# Mutating an antibody Fv against an Omp19-domain protein

The starting design is an antibody Fv modelled against two loops of its target, an alkaline proteinase inhibitor/outer membrane lipoprotein Omp19 domain-containing protein from Hyphomicrobiales. All structures and outcomes here come from computation, not experiment.

Target: MVGSIMAGWAAAGSAAAQSTPPAAAEKLPEKMSGDAIKAAWFDGRPFTALSPDGTGFVMTFTPDGKSSRKPTEKKKGLTSATGFWRAIAEGYCSRWSGQNREKCFNVRPGPDKDTVVVRFGQQMMATWKR

Starting design: VH: QVQLQQSGAELVRPGTSVKMSCKAAGYTFTLYDMGWIKQRPGHGLEWIGDINPKKGTTNYNEKFKVKATLTADTSSVTAYMQLSSLTSEDSAIYYCTRAFLNIFTYWGQGTLVTVSA VL: DIVMTQSPSSLAMSVGQKVTLSCKSSQSLFDKRLKEYNVAWYQQKPGQSPKMLVYFASQRFSGVPDRFIGSGSGTDFTLTISSVQAEDLADYFCQQGVQNPVTFGAGTKLELK

Computed backbone of the complex, before any changes:
């Protein structure tokens, strides 16, 4: 057993300051307030939500605290759903039918106007487009 | 509308320095990093680095860490890049670009730098 | 550094034809924190600066026509132009944003016949 294997992992010649950059998620714009999210997105007009795996829904969040979603493509295992939402100081919470508890999300400005990024904690959940 | 207006072309001598500007409009300057990209025929697009205008923090491509200095002035809504110790290999078009998660959503028109003896 | 390899280097097409441009990376472009492939595609017309077409591998940027379709996963990504138009004459670049230094492919030149 030679320690050269472990030394090979720590090769000093490759330790450039930029080999492990900050995660791209740390460069997101600041969270939107719940009031801003309501005003911009939860007015009953439909918007599209696209998850990182390419799954898409048309969503509607209405001022009375109700939500709905419908898949943008007919795929096995994807179904329409209804649910409820509420705003919080820096985000919103929602619960879809069939779920045991609500989840709360932060929303941040996206790459362009009328686009936002939605996260659960630091996990990217969807991009919304209107 | 998002606009990035860059300063005009520069014709300069080897060994000198040049500082170019990138004035932003149509969005909140402090919400997005500003990136800088070099383009030369035969060398494609090279990322120089970026700057967070709110914090002033920078990331540099190691190839350009001595060559380029990135700054930003929130009061004038302007990002700057200075290139030092110019050589003919610094002759290129330099773009400022608004970054989102290390990808580049809007680009300035470019500043042509020509280094000639 | 992550190497981005584009193919073909150039091609000539007639209006209305379907074009598929390839971009292959030297390692996976999946960002575990984002749960996204952090890959973008750019169009650069002669004498102009680049413009974003696609981000996160498959999401079309605002104002980009529906004929531009990004796809792919892992290390293999494509940009498809479903029916090429005269105004699509340009260089096309892919780019990764997962790891510094940010790197671009060498580009594909699309010429109209």
């Amino acid at each position: 057993m030679v320690g050269s294997i472990m030394a090979g992992w720590a090769a000093a010649g490759s330790a450039a300051a930029q080999s492990t950059p900050p995660a791209a998620a740390e460069k997101l714009p600041e969270k939107m307030s719940g009031d801003a999210i309501k005003a911009a997105w939860f007015d009953g007009r439909p918007f599209t939500a696209l998850s990182p795996d390419g799954t898409g829904f048309v969503m509607t969040f209405t001022p009375d605290g109700k939500s709905s979603r419908k898949p943008t493509e007919k795929k096995k295992g994807l179904t329409s759903a209804t649910g409820f939402w509420r705003a919080i100081a820096e985000g919103y919470c929602s619960r879809w039918s069939g779920q045991n508890r609500e989840k709360c999300f932060n929303v941040r400005p996206g790459p362009d106007k009328d686009t936002v990024v939605v996260r659960f904690g630091q996990q990217m959940m969807a991009t919304w487009k209107r | 509308q998002v606009q990035l207006q860059q300063s005009g072309a520069e014709l300069v001598r080897p060994g000198t320095s040049v500082k170019m500007s990138c004035k932003a409009a149509g969005y909140t300057f402090t919400l997005y990093d500003m990136g800088w990209i070099k383009q030369r025929p035969g060398h494609g697009l090279e990322w120089i680095g970026d700057i967070n205008p709110k914090k002033g923090t920078t990331n540099y491509n190691e190839k350009f860490k001595v060559k380029a200095t990135l700054t930003a002035d929130t009061s004038s809504v302007t990002a700057y890049m200075q290139l030092s110790s110019l050589t003919s290999e610094d002759s290129a078009i330099y773009y400022c670009t608004r970054a989102f998660l290390n990808i580049f959503t809007y680009w300035g028109q470019g500043t042509l730098v020509t280094v000639s003896a | 550094d992550i190497v981005m390899t584009q193919s073909p280097s150039s091609l000539a097409m007639s209006v209305g034809q379907k074009v598929t441009l390839s971009c292959k990376s030297s390692q996976s472009l999946f960002d575990k924190r984002l749960k996204e492939y952090n890959v973008a595609w750019y169009q650069q017309k002669p004498g102009q600066s680049p413009k974003m077409l696609v981000y996160f591998a498959s999401q079309r940027f605002s104002g980009v026509p529906d004929r531009f379709i990004g796809s792919g996963s892992g290390t293999d990504f494509t940009l498809t132009i479903s029916s090429v138009q005269a105004e699509d004459l340009a260089d096309y670049f892919c780019q990764q944003g997962v790891q510094n230094p940010v790197t671009f492919g060498a580009g594909t030149k699309l010429e109209l016949k």

Numbering is sequential along each chain. Binder residues carry VH or VL; unprefixed residues belong to the target.

On one loop, VH D33 and VH D50 form salt bridges with K27, VH K54 with E30, and VL R33 with E26. On the other, VH T105, VL Y55 and VL F61 surround P111. VH Y32 and VH F100 span both loops. Each variant is built from and compared with the reference, the best design so far.

## VH Y106R and VL Y55N

Would this variant be a stronger or a weaker candidate for binding?

Prediction: Weaker, it seems. Framework residue VL Y55 packs against P111 in the reference, and VH Y106 grazes it. The variant has no reliable pose, but losing two aromatic rings may deprive the proline of a favorable nonpolar surface.

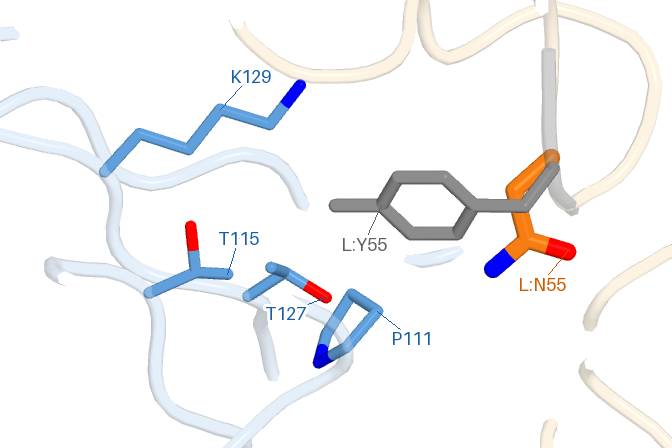
VL Y55N is overlaid on the earlier pose near P111, T115, T127 and K129, with the old side chain gray, the new one orange and target residues blue. Throughout, dashed lines are the polar contacts of just the one model drawn; some don't hold up in repeat predictions, and the text doesn't count them.

## VL S62D and VL N100H

Do these mutations leave the Fv binding better or worse?

Prediction: Far worse, with no dependable pose. VL S62 lies against D112, so an aspartate there could repel the target's carboxylate. VL N100 has no steady contact to lose, though its replacement may also matter.

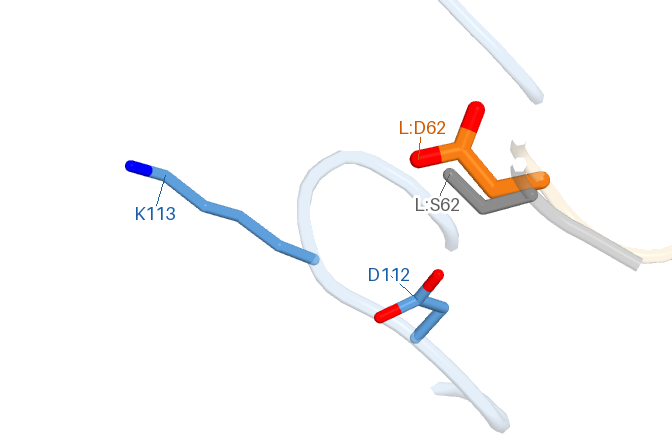
VL S62D is overlaid on the earlier pose beside D112 and K113.

## VH T105S and VL F61Y

What's the binding verdict on this pair?

Prediction: Strongly unfavorable. Both original residues pack on P111, and VL F61 also meets D112. Removing a methyl and adding a hydroxyl are small changes, yet the pose becomes uncertain. The contacts do not explain so large an effect.

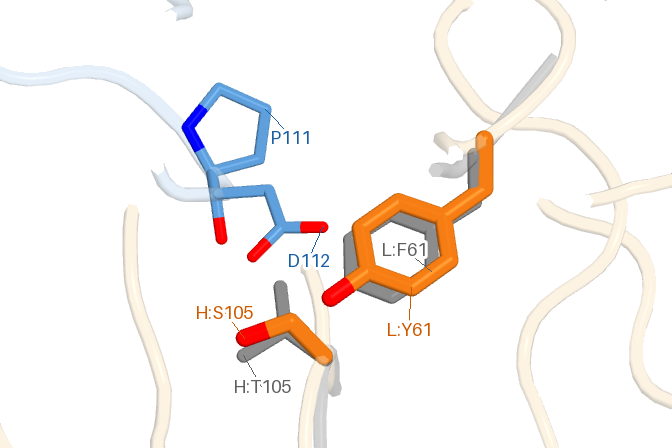
VL F61Y and VH T105S are overlaid on the earlier pose around P111 and D112.

## VH L31F and VH F100I

Is the target held more firmly with these mutations?

Prediction: No, much less firmly, and no convincing pose emerges. VH L31 only brushes P29 and E30, whereas VH F100 packs against L28, P29, G110 and P111. Isoleucine probably cannot span both loops as the ring does, though neither mutation is tested alone.

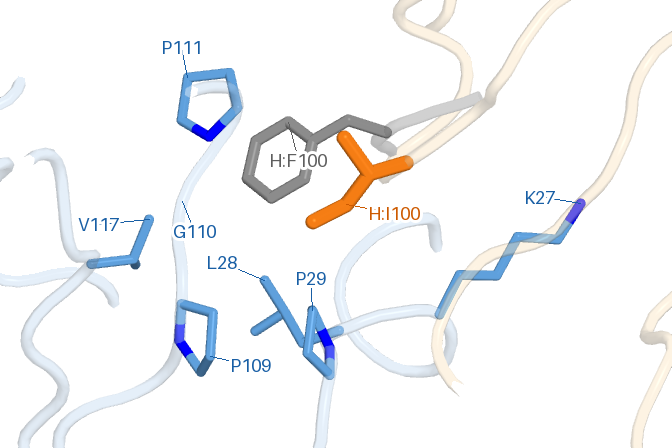
VH F100I is overlaid on the earlier pose among L28, P29, G110 and P111.

## VH L31D and VL Y37W

Does this pair improve recognition of the target?

Prediction: Yes, recognition improves. VH 31 trades light contact with P29 and E30 for light contact with P29 and P109, while neither residue at VL 37 steadily touches the target. The pose shifts: VL F61 leaves P111, and VL S62 exchanges packing on D112 for a backbone hydrogen bond to it and packing on K113. The gain may therefore be indirect. Both mutations enter the reference.

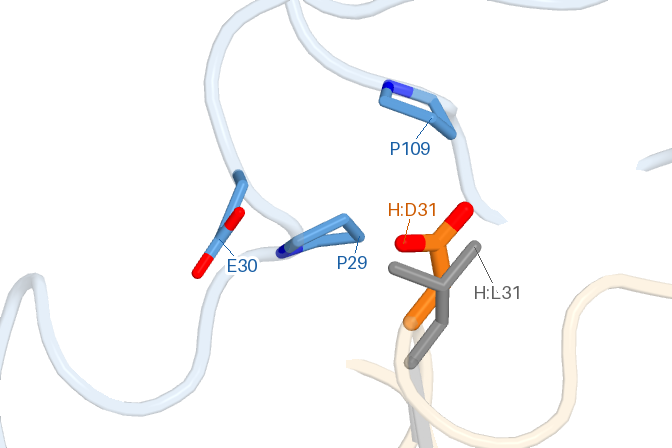
VH L31D is shown near P29, E30 and P109.

## VH D31L, VH T105E and VL E36I

Is this a stronger or a weaker candidate?

Prediction: Much weaker, it seems, without a reliable pose. VH 31 reverts to leucine, VL E36 gives up a side chain resting on P52, and a charge replaces the threonine against P111. Glutamate plausibly suits that nonpolar ring poorly, but any of the three could contribute.

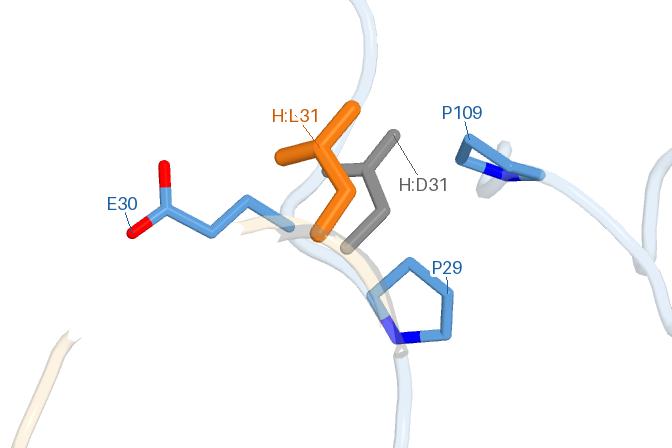
VH D31L is overlaid on the earlier pose near P29, E30 and P109.

## VH N52D, VL S58K and VL F61K

Do these three leave binding better or worse?

Prediction: Better. VH N52 has no steady contact, but VH D52 packs against K27 and forms a salt bridge with it, while VH D33 and VH D50 lose theirs. New hydrogen bonds join the VH T30 backbone to K27 and VH D31 to the E30 backbone.

VL K61 packs on D112 as the phenylalanine does, and its positive charge may complement that acid. VL 58 has no steady contact before or after. The credit cannot be divided, and all three carry forward.

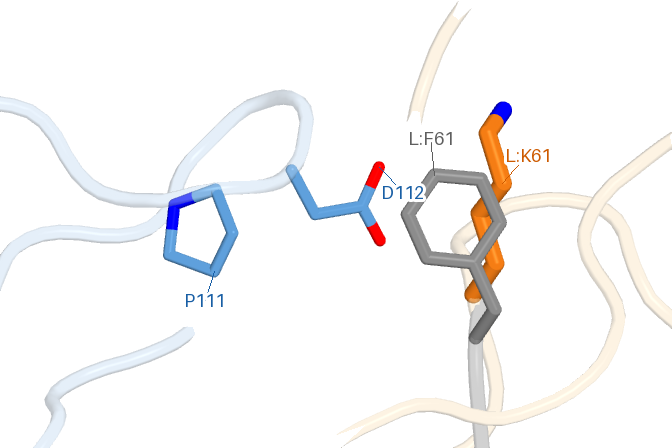
VL F61K is shown beside P111 and D112.

## VH L101N and VL K61R

What's the verdict on binding here?

Prediction: Strongly unfavorable. VH L101 packs on E26 and L28, whereas asparagine merely skims A25 through L28. VL R61 keeps the positive charge but hardly reaches D112, and VL S62 loses a hydrogen bond to that residue. Looser contact with both loops likely explains the decline.

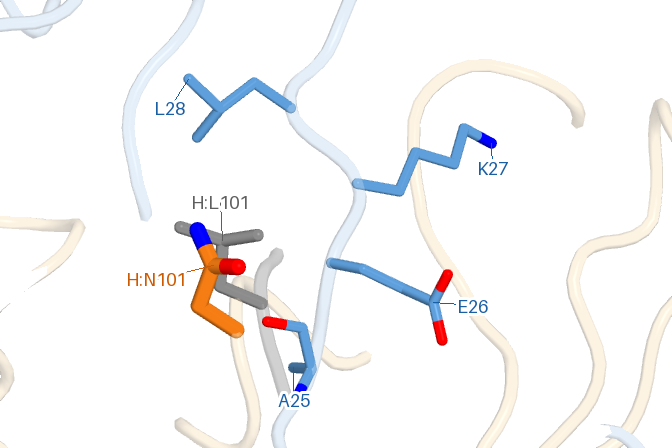
VH L101N is shown alongside A25, E26, K27 and L28.

## VH D31V and VH N102F

Does this variant grip the target more firmly?

Prediction: No, less firmly. VH V31 packs on P29 and P109, and VH F102 turns a glancing contact with A25 into packing. However, valine cannot make the aspartate's hydrogen bond to the E30 backbone, and the bonds from VH T30 to K27 and VL N100 to A23 also disappear. Extra nonpolar contact apparently fails to compensate.

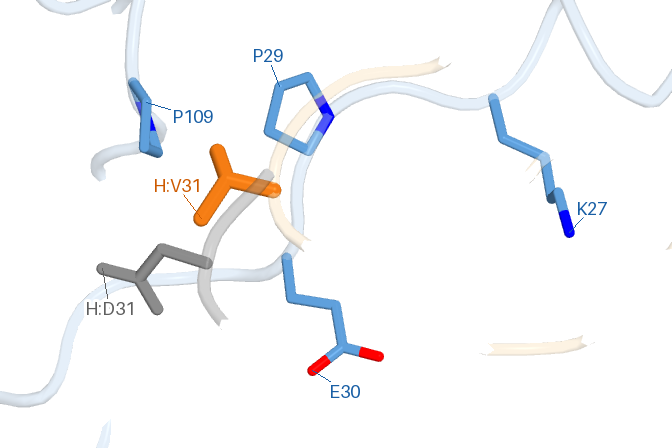
VH D31V is shown with K27, P29, E30 and P109.

## VH Y32L and VH I103K

Does recognition improve with these mutations?

Prediction: No, it worsens sharply. VH Y32 packs on P29 and hydrogen-bonds to the G110 backbone; leucine does neither. VH K103 loses the isoleucine's faint contact with P111. The pose shifts, and E30 loses its bonds to VH D31 and VH K54, suggesting that the tyrosine may help position both loops.

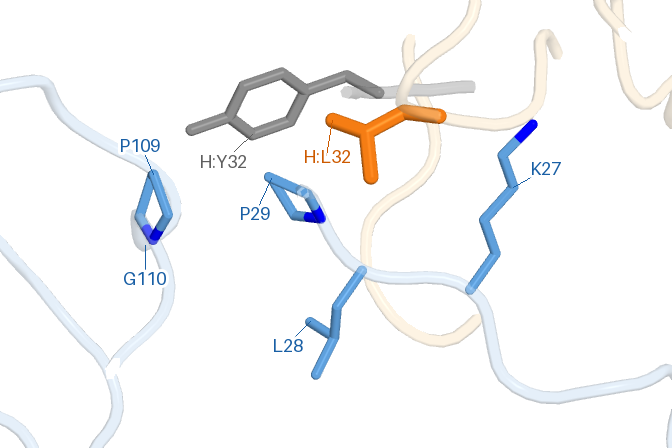
VH Y32L is shown near L28, P29, P109 and G110.

## VL L34W and VL P101M

Would these make a stronger or a weaker candidate?

Prediction: Far weaker, it seems. VL L34 only grazes P52 and M124, while tryptophan packs on L28 and R119. Methionine, however, loses VL P101's contact with P22, and the hydrogen bonds from VL R33 to A25 and VL N100 to A23 vanish. Loosening this stretch may outweigh the new packing and a restored salt bridge between VH D33 and K27.

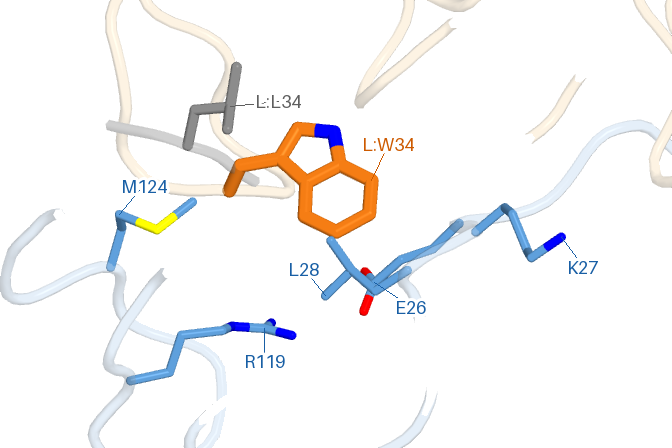
VL L34W is shown with E26, L28, R119 and M124.

## VH T105E, VL R33D and VL K61F

Is binding better or worse with this trio?

Prediction: Much worse, with no trustworthy pose. In the reference, VH T105 packs on P111 and hydrogen-bonds to its backbone, VL R33 bonds to the A25 backbone, and VL K61 meets D112. Adding two acids and removing two bases may be costly near the acidic E26 and D112.

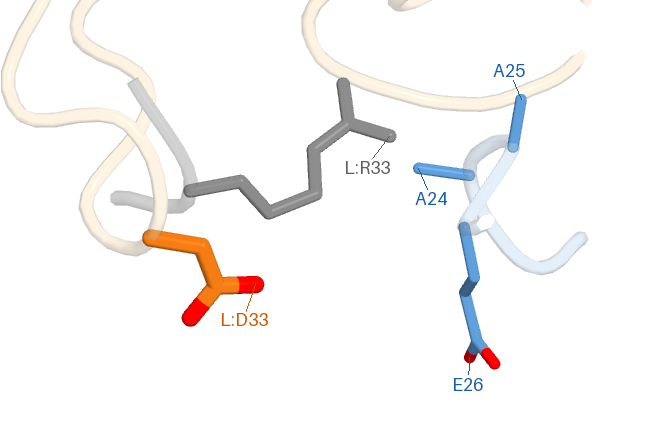
VL R33D is overlaid on the earlier pose beside A24, A25 and E26.

## VH D31L, VH D52N and VL K61F

What's the binding verdict on these reversions?

Prediction: Strongly unfavorable. VH L31 loses the hydrogen bond to E30, and neutral VH N52 loses the salt bridge to K27, while VL F61 still packs on D112. VL W37 and VL K58 remain, so those two alone do not appear to sustain the gains.

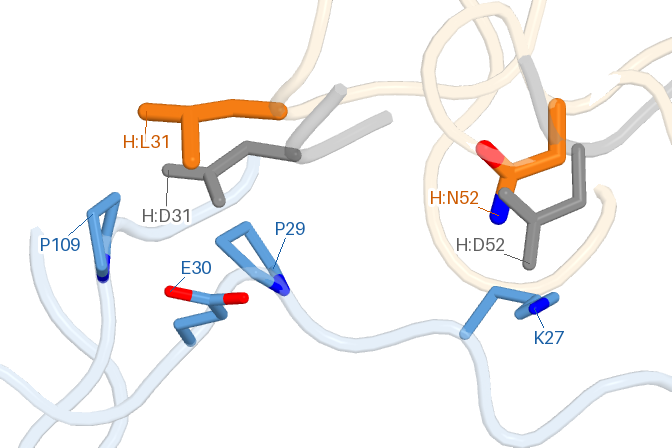
VH D31L and VH D52N are shown with K27, P29, E30 and P109.

## VH D52E, VH N102W and VL Q99I

Is the target bound more firmly after these changes?

Prediction: No, far less firmly. VH E52 keeps the salt bridge to K27 but not the packing. VH T30 and VH D31 lose their hydrogen bonds, and VH K55 sits close to the like-charged K27, so the longer acid may disturb the local fit. VH W102 and VL I99 also lose their predecessors' slight contacts with A25 and A24, respectively.

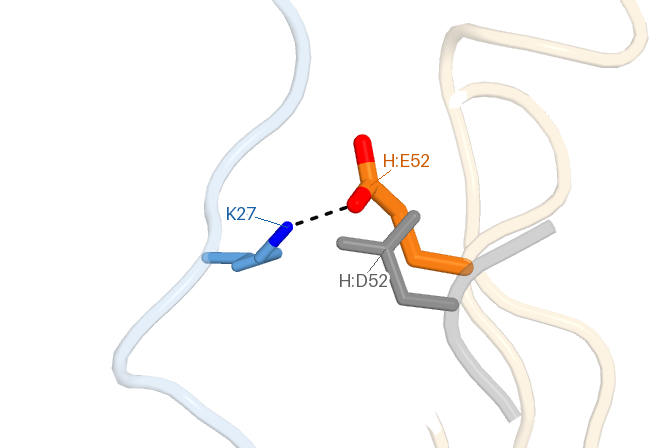
VH D52E is shown beside K27.

## VH T105Y and VL S62G

Do these mutations bring better recognition?

Prediction: No, recognition is much poorer, and the pose is unresolved. Tyrosine may be too bulky to reproduce VH T105's fit against P111. VL S62 bonds to D112 through both backbone and side chain, and glycine lacks the hydroxyl needed for the latter.

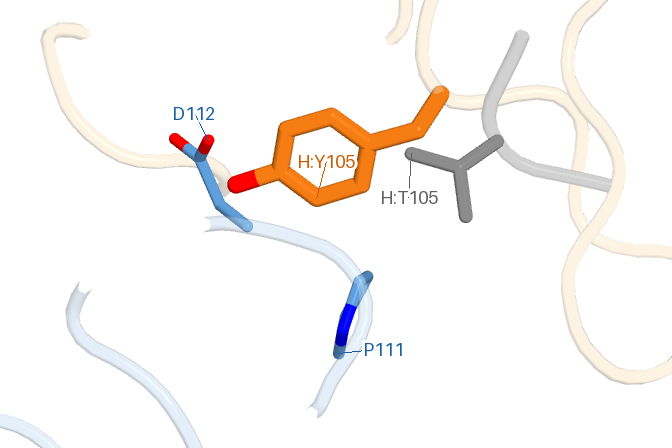
VH T105Y is overlaid on the earlier pose beside P111 and D112.

## VH D31L and VH F100P

Is this variant a stronger or a weaker candidate?

Prediction: Much weaker, it seems, with no credible pose. Leucine cannot supply VH D31's hydrogen bond to E30. Proline removes the ring that packs on L28, P29, G110, P111 and V117, and may also distort CDR-H3.

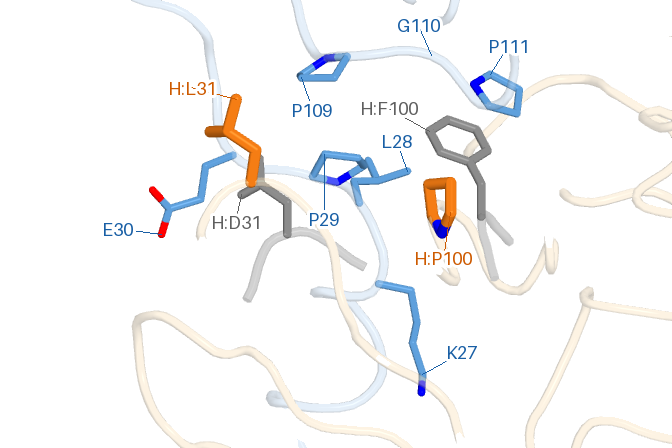
VH F100P and VH D31L are overlaid on the earlier pose near L28, P29, E30, G110 and P111.

## The resulting design

The best design carries VH L31D, VH N52D, VL Y37W, VL S58K and VL F61K. It has a confidently modelled interface and is predicted to bind far better than the start.

Final design: VH: QVQLQQSGAELVRPGTSVKMSCKAAGYTFTDYDMGWIKQRPGHGLEWIGDIDPKKGTTNYNEKFKVKATLTADTSSVTAYMQLSSLTSEDSAIYYCTRAFLNIFTYWGQGTLVTVSA VL: DIVMTQSPSSLAMSVGQKVTLSCKSSQSLFDKRLKEWNVAWYQQKPGQSPKMLVYFAKQRKSGVPDRFIGSGSGTDFTLTISSVQAEDLADYFCQQGVQNPVTFGAGTKLELK

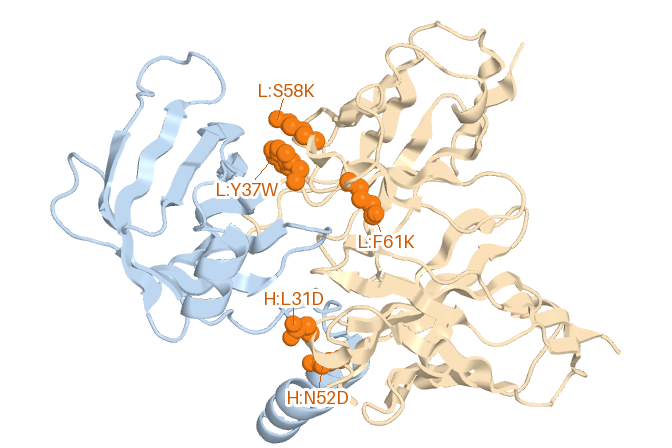
The final complex is shown with the target pale blue, the binder pale orange and side chains that differ from the start as orange spheres.

## What does this target want from a binder?

The predictions favor aromatic rings at VH Y32 and VH F100 to span the loops bearing P29 and P111, supported by nonpolar VH L101 against L28 and by VL Y55 and compact VH T105 against P111.

Around this core they favor fitted polar contacts: aspartate at VH 52 for K27, aspartate at VH 31 for the E30 backbone, VH K54 for its carboxylate, and VL K61 and VL S62 at D112. VL R33, VL N100 and VL P101 hold the stretch from P22 to A25.

They argue against removing the central rings, placing acids beside P111 or D112, and adding hydrophobic bulk at the expense of hydrogen bonds. Even charge-preserving swaps appear in poorer variants. Because every variant combines mutations, these preferences for individual positions remain inferences.